# A minibinder for a GreA/GreB family elongation factor

Our target was a GreA/GreB family elongation factor from Paenibacillus.

Target sequence: MNRSLDASIATSLIEQLVFFDEQRQSLLERFYPDHHRDRRRIEQLMNRYRNRLEQIIAGNNTNTLEHTVLIGSYVKVRNEEDGTMESYCLVLPDDANMEEHCISFLSPIGQELLLSDKGQTITVQTPAGSYQLIVAEIDFHLPA

Starting binder sequence: SEEELEEVIEEIIEMLRDKLPEELNERIRRLYAQFKQVGMLERFAKVLIRILKEYREENPGEDEGIDEDDIEYFEELIEEVLSQ

All the structures and binding effects here were estimated by computation, and it would take experiments to confirm them.

## Along the binder's third helix

Round 1 introduced E54D in helix 3, and the result was expected to bind about as well as the starting design. The binder's E54 had formed a salt bridge with the target's R50, and aspartate kept it despite being a carbon shorter. Either acid apparently reached far enough. We stayed with the starting design.

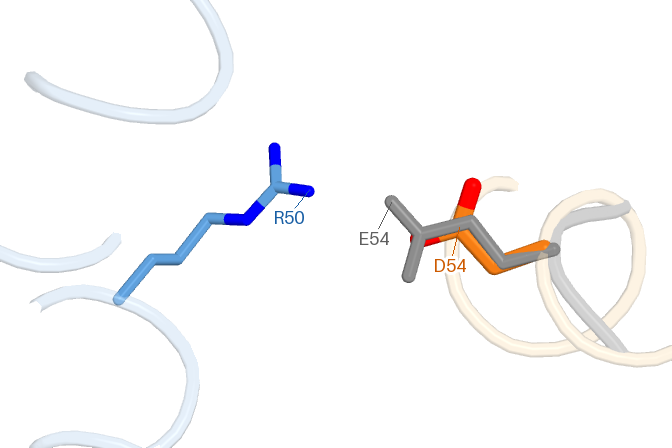
The binder's E54D is shown with the old side chain in gray, the new one in orange and target R50 in blue. Only one of the repeated predictions is pictured each time, with dashes for its possible hydrogen bonds; some don't hold up in repeat predictions, and the text doesn't count them.

Round 2 combined K46G+V47L on the same helix, again with no real change in expected binding. The binder's K46 had only grazed target E22, and glycine grazed target D21 instead. Leucine at 47 kept valine's faint contact with target L17 and D21 and also brushed target E54. The binder's F35 and V38 picked up packing against target V18 and I14, respectively, but this brought no net benefit, and neither substitution was kept.

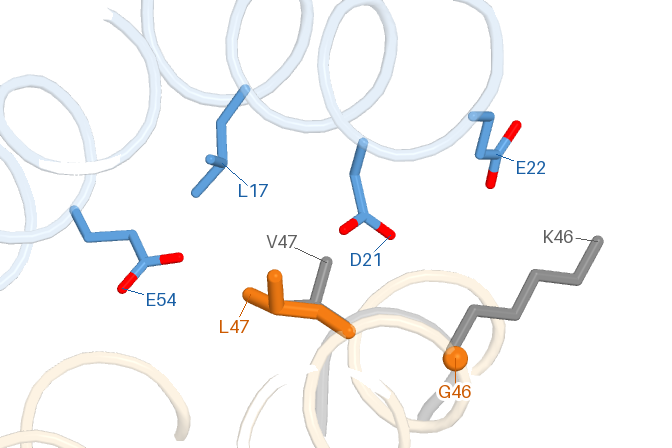
K46G+V47L is shown beside target L17, D21, E22 and E54.

With V47A, in round 3, the design was expected to be a much weaker binder. Alanine remained at the edge of target D21 but no longer reached target L17. So faint a contact hardly explained so large a loss. Perhaps valine also filled space that supported the binder's own helices, something the larger leucine could have done too. Valine stayed.

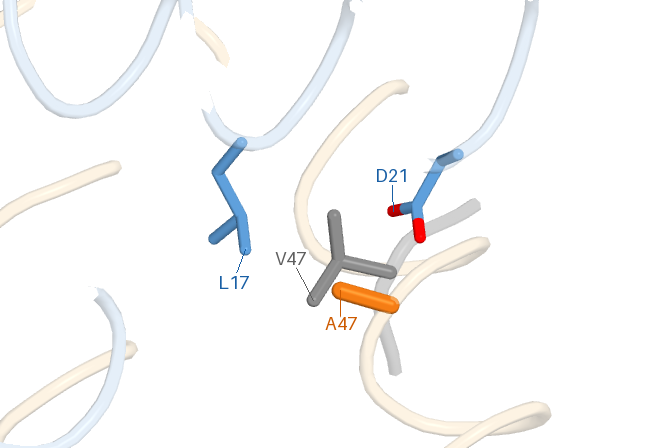
V47A is shown with target L17 and D21.

## Helix 2 and the target's nonpolar patch

Round 4 took us to helix 2 with Q34N+F35I, which gave what was expected to be a weaker binder. The binder's Q34 had rested against target I57 and N60 and hydrogen-bonded to N60. The shorter asparagine still touched N60, but bonded to the backbone of target I57 and A58. Next door, the binder's F35 had covered target I14 and L17, whereas isoleucine met I14 and I57.

Extra packing by the binder's M40 and R43 did not compensate. Losing the ring's reach to target L17 may have mattered, though we could not separate the two substitutions. Both were dropped.

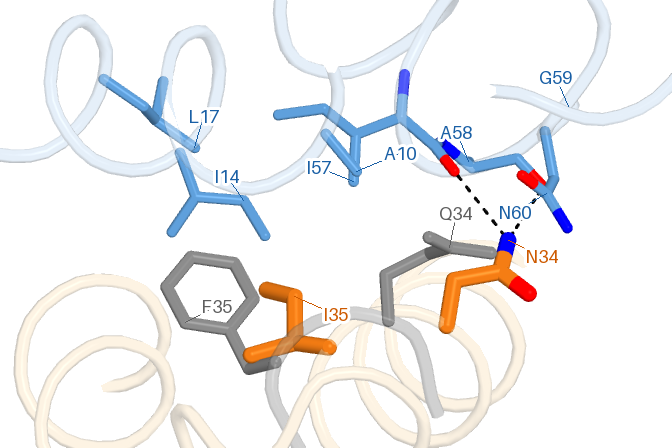
Q34N+F35I is shown among target residues including I14, L17, I57, A58 and N60.

Round 5 tried L31A, also in helix 2, and a far weaker binder was expected. The binder's L31 had nestled against target E54, I57 and A58. The alanine variant could not be placed reliably on the target, so we had no new contacts to read. The likely cost was the loss of nonpolar bulk against that target helix. The starting design remained the best design so far.

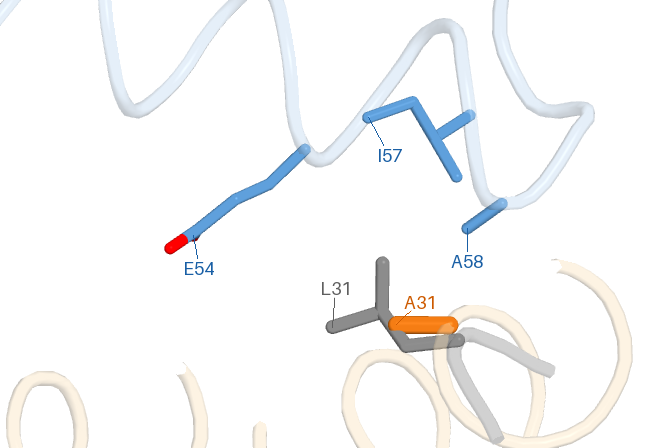
L31A is shown with target E54, I57 and A58.

Round 6 tried Q37R, further along helix 2, and a stronger binder was expected. Glutamine had made no lasting contact with the target, while arginine hydrogen-bonded to the backbone of target L5, in a loop. Arginine's long side chain, tipped with hydrogen-bond donors, probably let it reach a backbone carbonyl that glutamine could not. The Q37R variant became the best design so far and the basis for what followed.

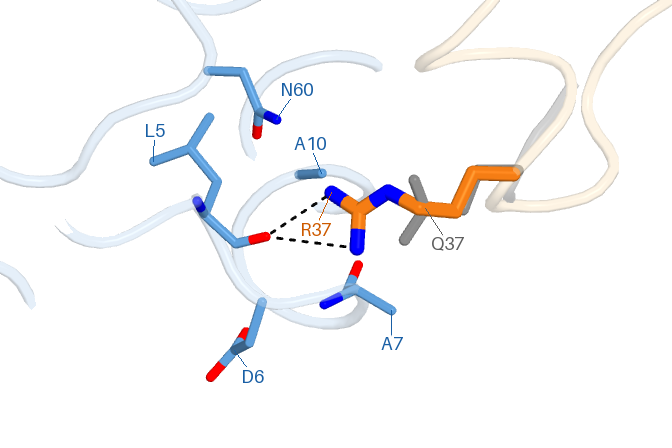
Q37R is shown near target L5, D6, A7, A10 and N60.

In round 7, L31A was made on top of Q37R, and this variant was expected to be a much weaker binder than its parent. Of leucine's partners, target E54, I57 and A58, alanine retained only a glancing contact with A58. The hydrogen bond from the binder's Q34 to target N60 also disappeared. This suggested that leucine both filled the interface and helped seat its helix. We kept L31.

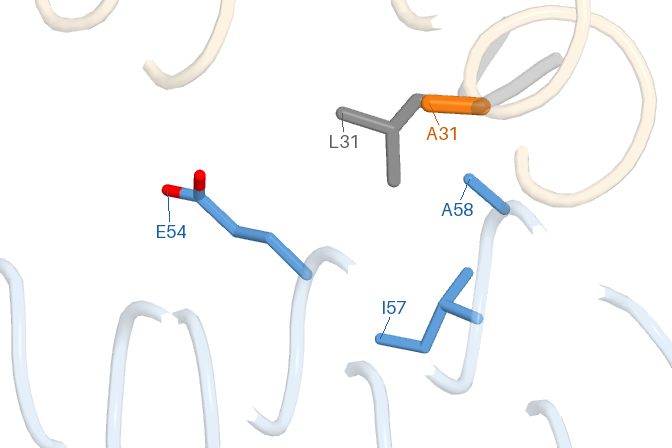
L31A, made in the Q37R design, is shown beside target E54, I57 and A58.

What about Q34M+F35L? That was round 8, and the expectation was a far weaker binder. No trustworthy bound arrangement emerged, so we could reason only from the old contacts. Methionine lacked the amide that had bonded to target N60, and leucine offered less surface than phenylalanine to target I14 and L17. Either or both could have been responsible, and the pair was discarded.

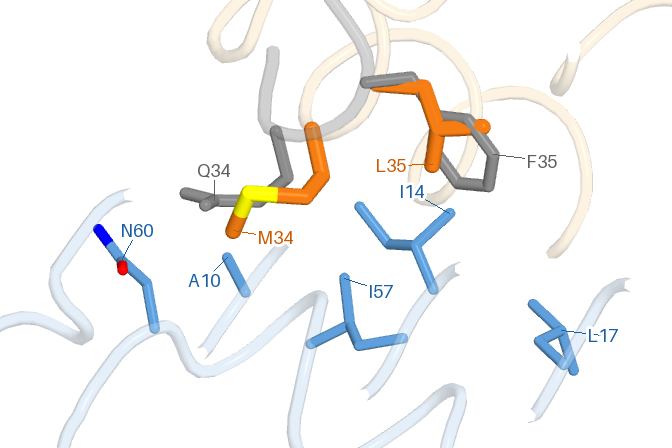
Q34M+F35L is shown with target A10, I14, L17, I57 and N60.

## The charged side of helix 3 and its neighbors

Round 9, K46R, left expected binding essentially unchanged. Lysine had been only marginally in touch with target E22, and arginine found no consistent partner. Having an acid nearby was evidently not enough to make a useful salt bridge. The best design so far still carried only Q37R.

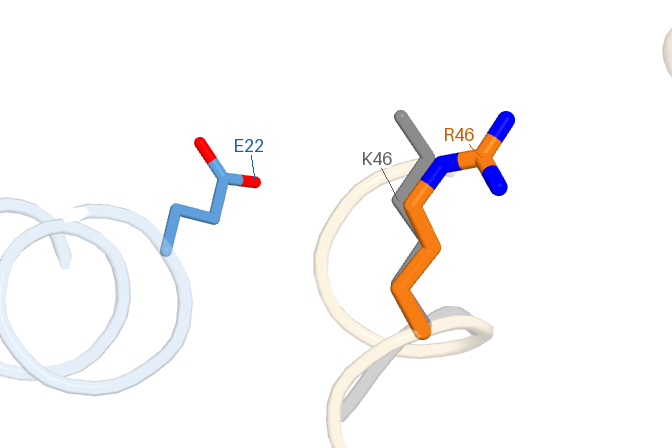
K46R is shown with target E22.

Round 10 spanned helices 2 and 3 with V38T+R50N, and this design was expected to be a weaker binder. The binder's R50 had formed salt bridges with target D21 and E54, despite lying close to the target's own positively charged R50. Asparagine offered just a hydrogen bond to target D21, and the bridge between binder E54 and target R50 went as well.

Meanwhile, binder position 38 shifted from target A7 to I14, and the binder's R27 settled against target E54. The broken charge network was a plausible cause, but the more polar threonine could have contributed. Neither substitution went forward.

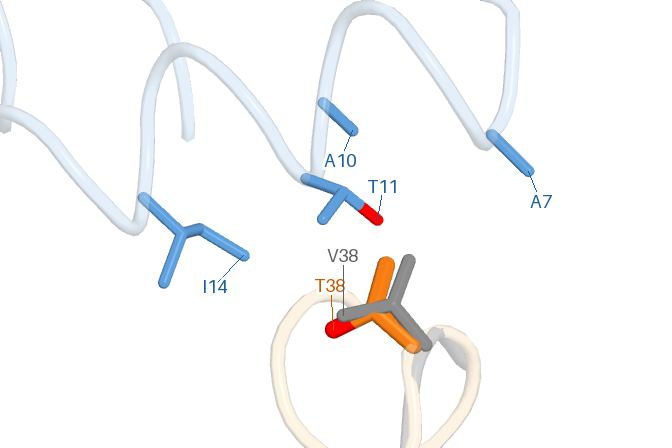
V38T is shown with target A7, A10, T11 and I14.

E54P came in round 11 and was expected to make a much weaker binder. Proline lost the salt bridge to target R50 and found nothing in its place. Over on helix 2, the binder's Q34 also lost its hydrogen bond to target N60. Remember that aspartate had been tolerated here. Proline removed both the charge and a backbone hydrogen-bond donor, so it may have distorted helix 3 as well. Glutamate was retained.

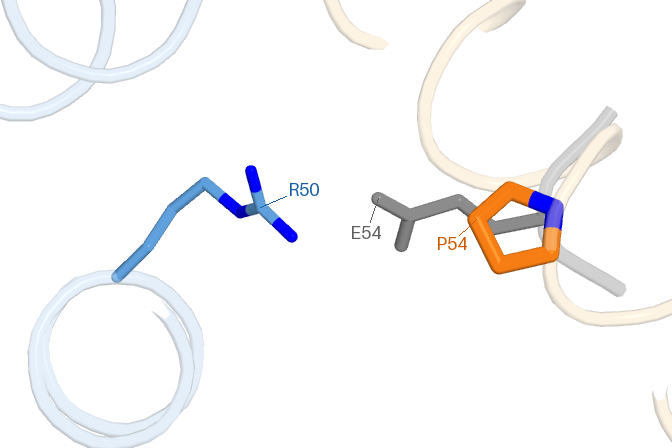
E54P is shown beside target R50.

## Across helices 2 and 3

Round 12 made Q34I alone, and the outcome was an expected weakening of binding. Isoleucine still lay against target I57 and N60, but its side chain could not hydrogen-bond to N60. The binder's F35 also came away from target L17, while its V47 moved against that residue. The cost may have come from the lost polar group, or from a branched side chain disturbing its neighbor. Q34 stayed.

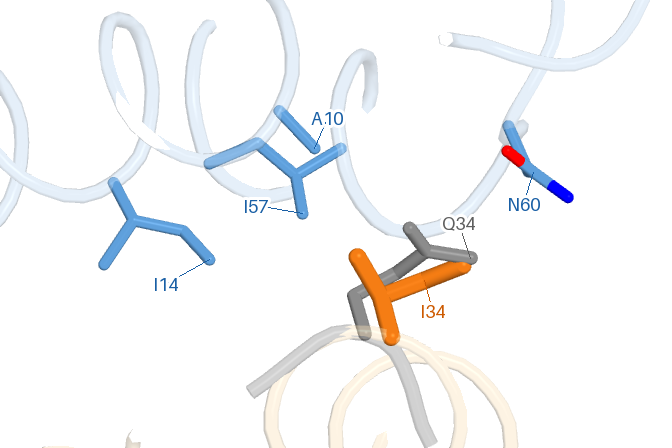
Q34I is shown with target A10, I14, I57 and N60.

After V47I in round 13, the binder was expected to be neither stronger nor weaker to any real degree. Isoleucine turned valine's light touch on target L17 and D21 into proper packing, and the binder's V38 moved from target A7 to T11. Position 47 thus seemed to need a minimum of nonpolar bulk: alanine fell short, while going beyond valine added little. The substitution was not adopted.

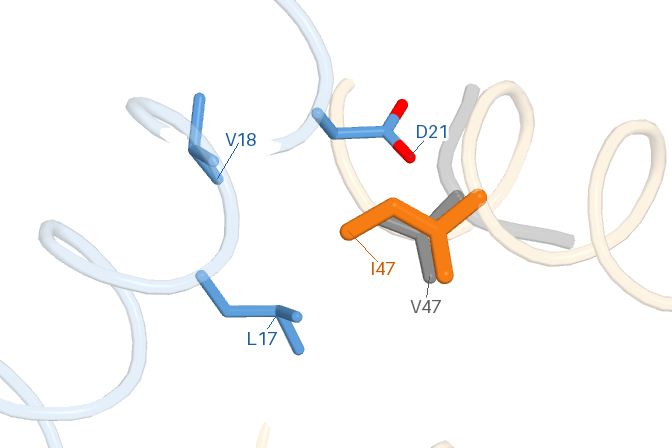
V47I is shown with target L17, V18 and D21.

Round 14 changed both helices with R30G+R43K, and the design was expected to be a stronger binder. The binder's R30 had leaned on target A58, whereas glycine only skimmed target I57 and A58. Lysine at 43 kept the packing on target V18 and made a salt bridge with target E22, which R43 had made in the starting model but not in the Q37R design.

Elsewhere, the binder's R27 gained a hydrogen bond to target N51 and a salt bridge with target E54, perhaps because removing R30 gave it room. The binder's Q34 lost its hydrogen bond to target N60, so that bond appeared dispensable. We could not credit either substitution alone, and both joined Q37R in the best design so far.

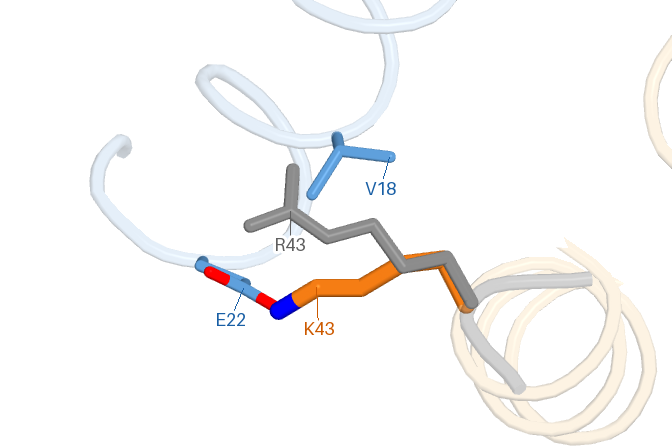
R43K is shown with target V18 and E22.

## The outer helices and the face of helix 2

Round 15 placed E11K+V81A in helices 1 and 4, and expected binding stayed about level. Neither position had a stable contact with the target before or after, which probably explained why a charge reversal and a smaller side chain together mattered so little. We did not carry them forward.

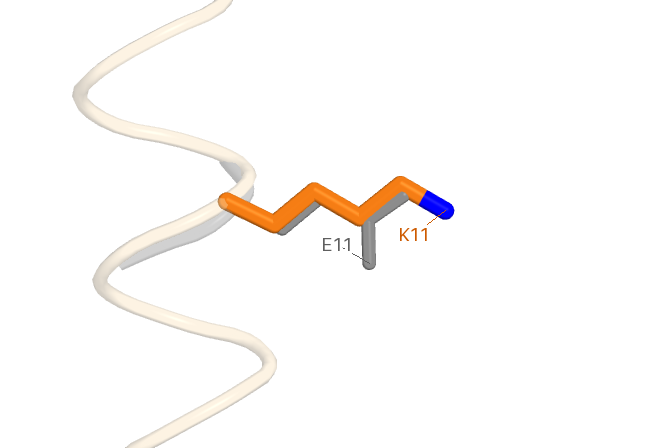
E11K is shown with no target residue near enough to be drawn.

In round 16, F35Y+V38T on helix 2 produced what was expected to be a far weaker binder. Tyrosine still covered target I14 and L17, and threonine sat against target A10, T11 and I14, which valine had merely brushed. The binder's Q34 even regained its hydrogen bond to target N60. However, binder R27 lost its bond to target N51, and binder I51 lost its packing on target E54.

Both substitutions brought a hydroxyl toward a largely nonpolar surface, and burying such groups without partners may have been costly. The contacts alone did not settle the cause, and the pair was set aside.

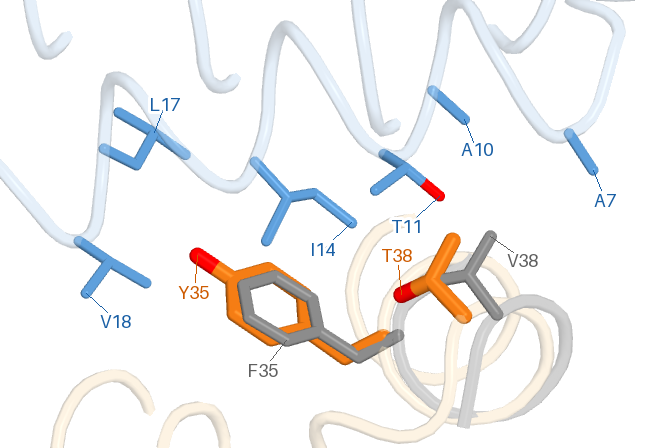
F35Y+V38T is shown with target A7, A10, T11, I14, L17 and V18.

## The whole interface

The best design overall came from round 14 and carried R30G+Q37R+R43K. It was expected to be a much stronger binder than the starting design, and its interface was modelled with confidence.

Final binder sequence: SEEELEEVIEEIIEMLRDKLPEELNERIRGLYAQFKRVGMLEKFAKVLIRILKEYREENPGEDEGIDEDDIEYFEELIEEVLSQ

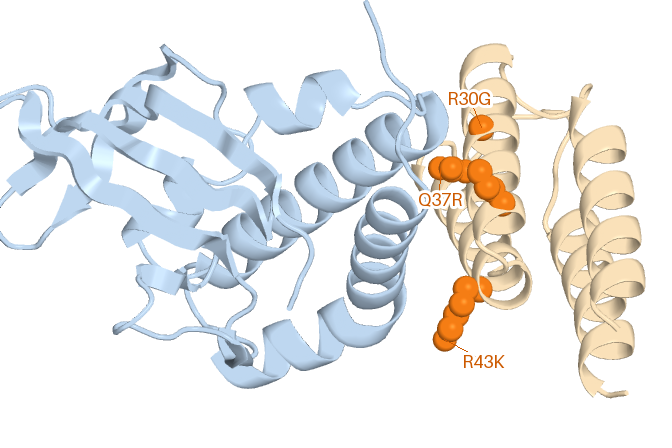
The whole final complex is shown with the target in pale blue, the binder in pale orange and the R30G+Q37R+R43K substitutions as orange spheres.

So what did this target want from a binder? The predictions favored a nonpolar center, with binder L31 against target E54, I57 and A58, F35 over target I14 and L17, and M40 beside target I14. They also favored glutamine at binder position 34 and a nonpolar side chain at least as large as valine at 47.

Around that center, they favored charged side chains with partners in reach. Binder R37 met the backbone of target L5, binder R27 met target N51 and E54, and binder K43, tested only together with G30, met target E22. Binder R50 bridged to target D21 and E54, while an acid at binder position 54 paired with target R50.

The predictions argued against shrinking binder L31 or V47 to alanine, and against isoleucine at 34 or proline at 54. With less certainty, because the substitutions came in pairs, they also argued against replacing F35, removing the charge at 50, or bringing hydroxyls to the nonpolar patch from positions 35 and 38.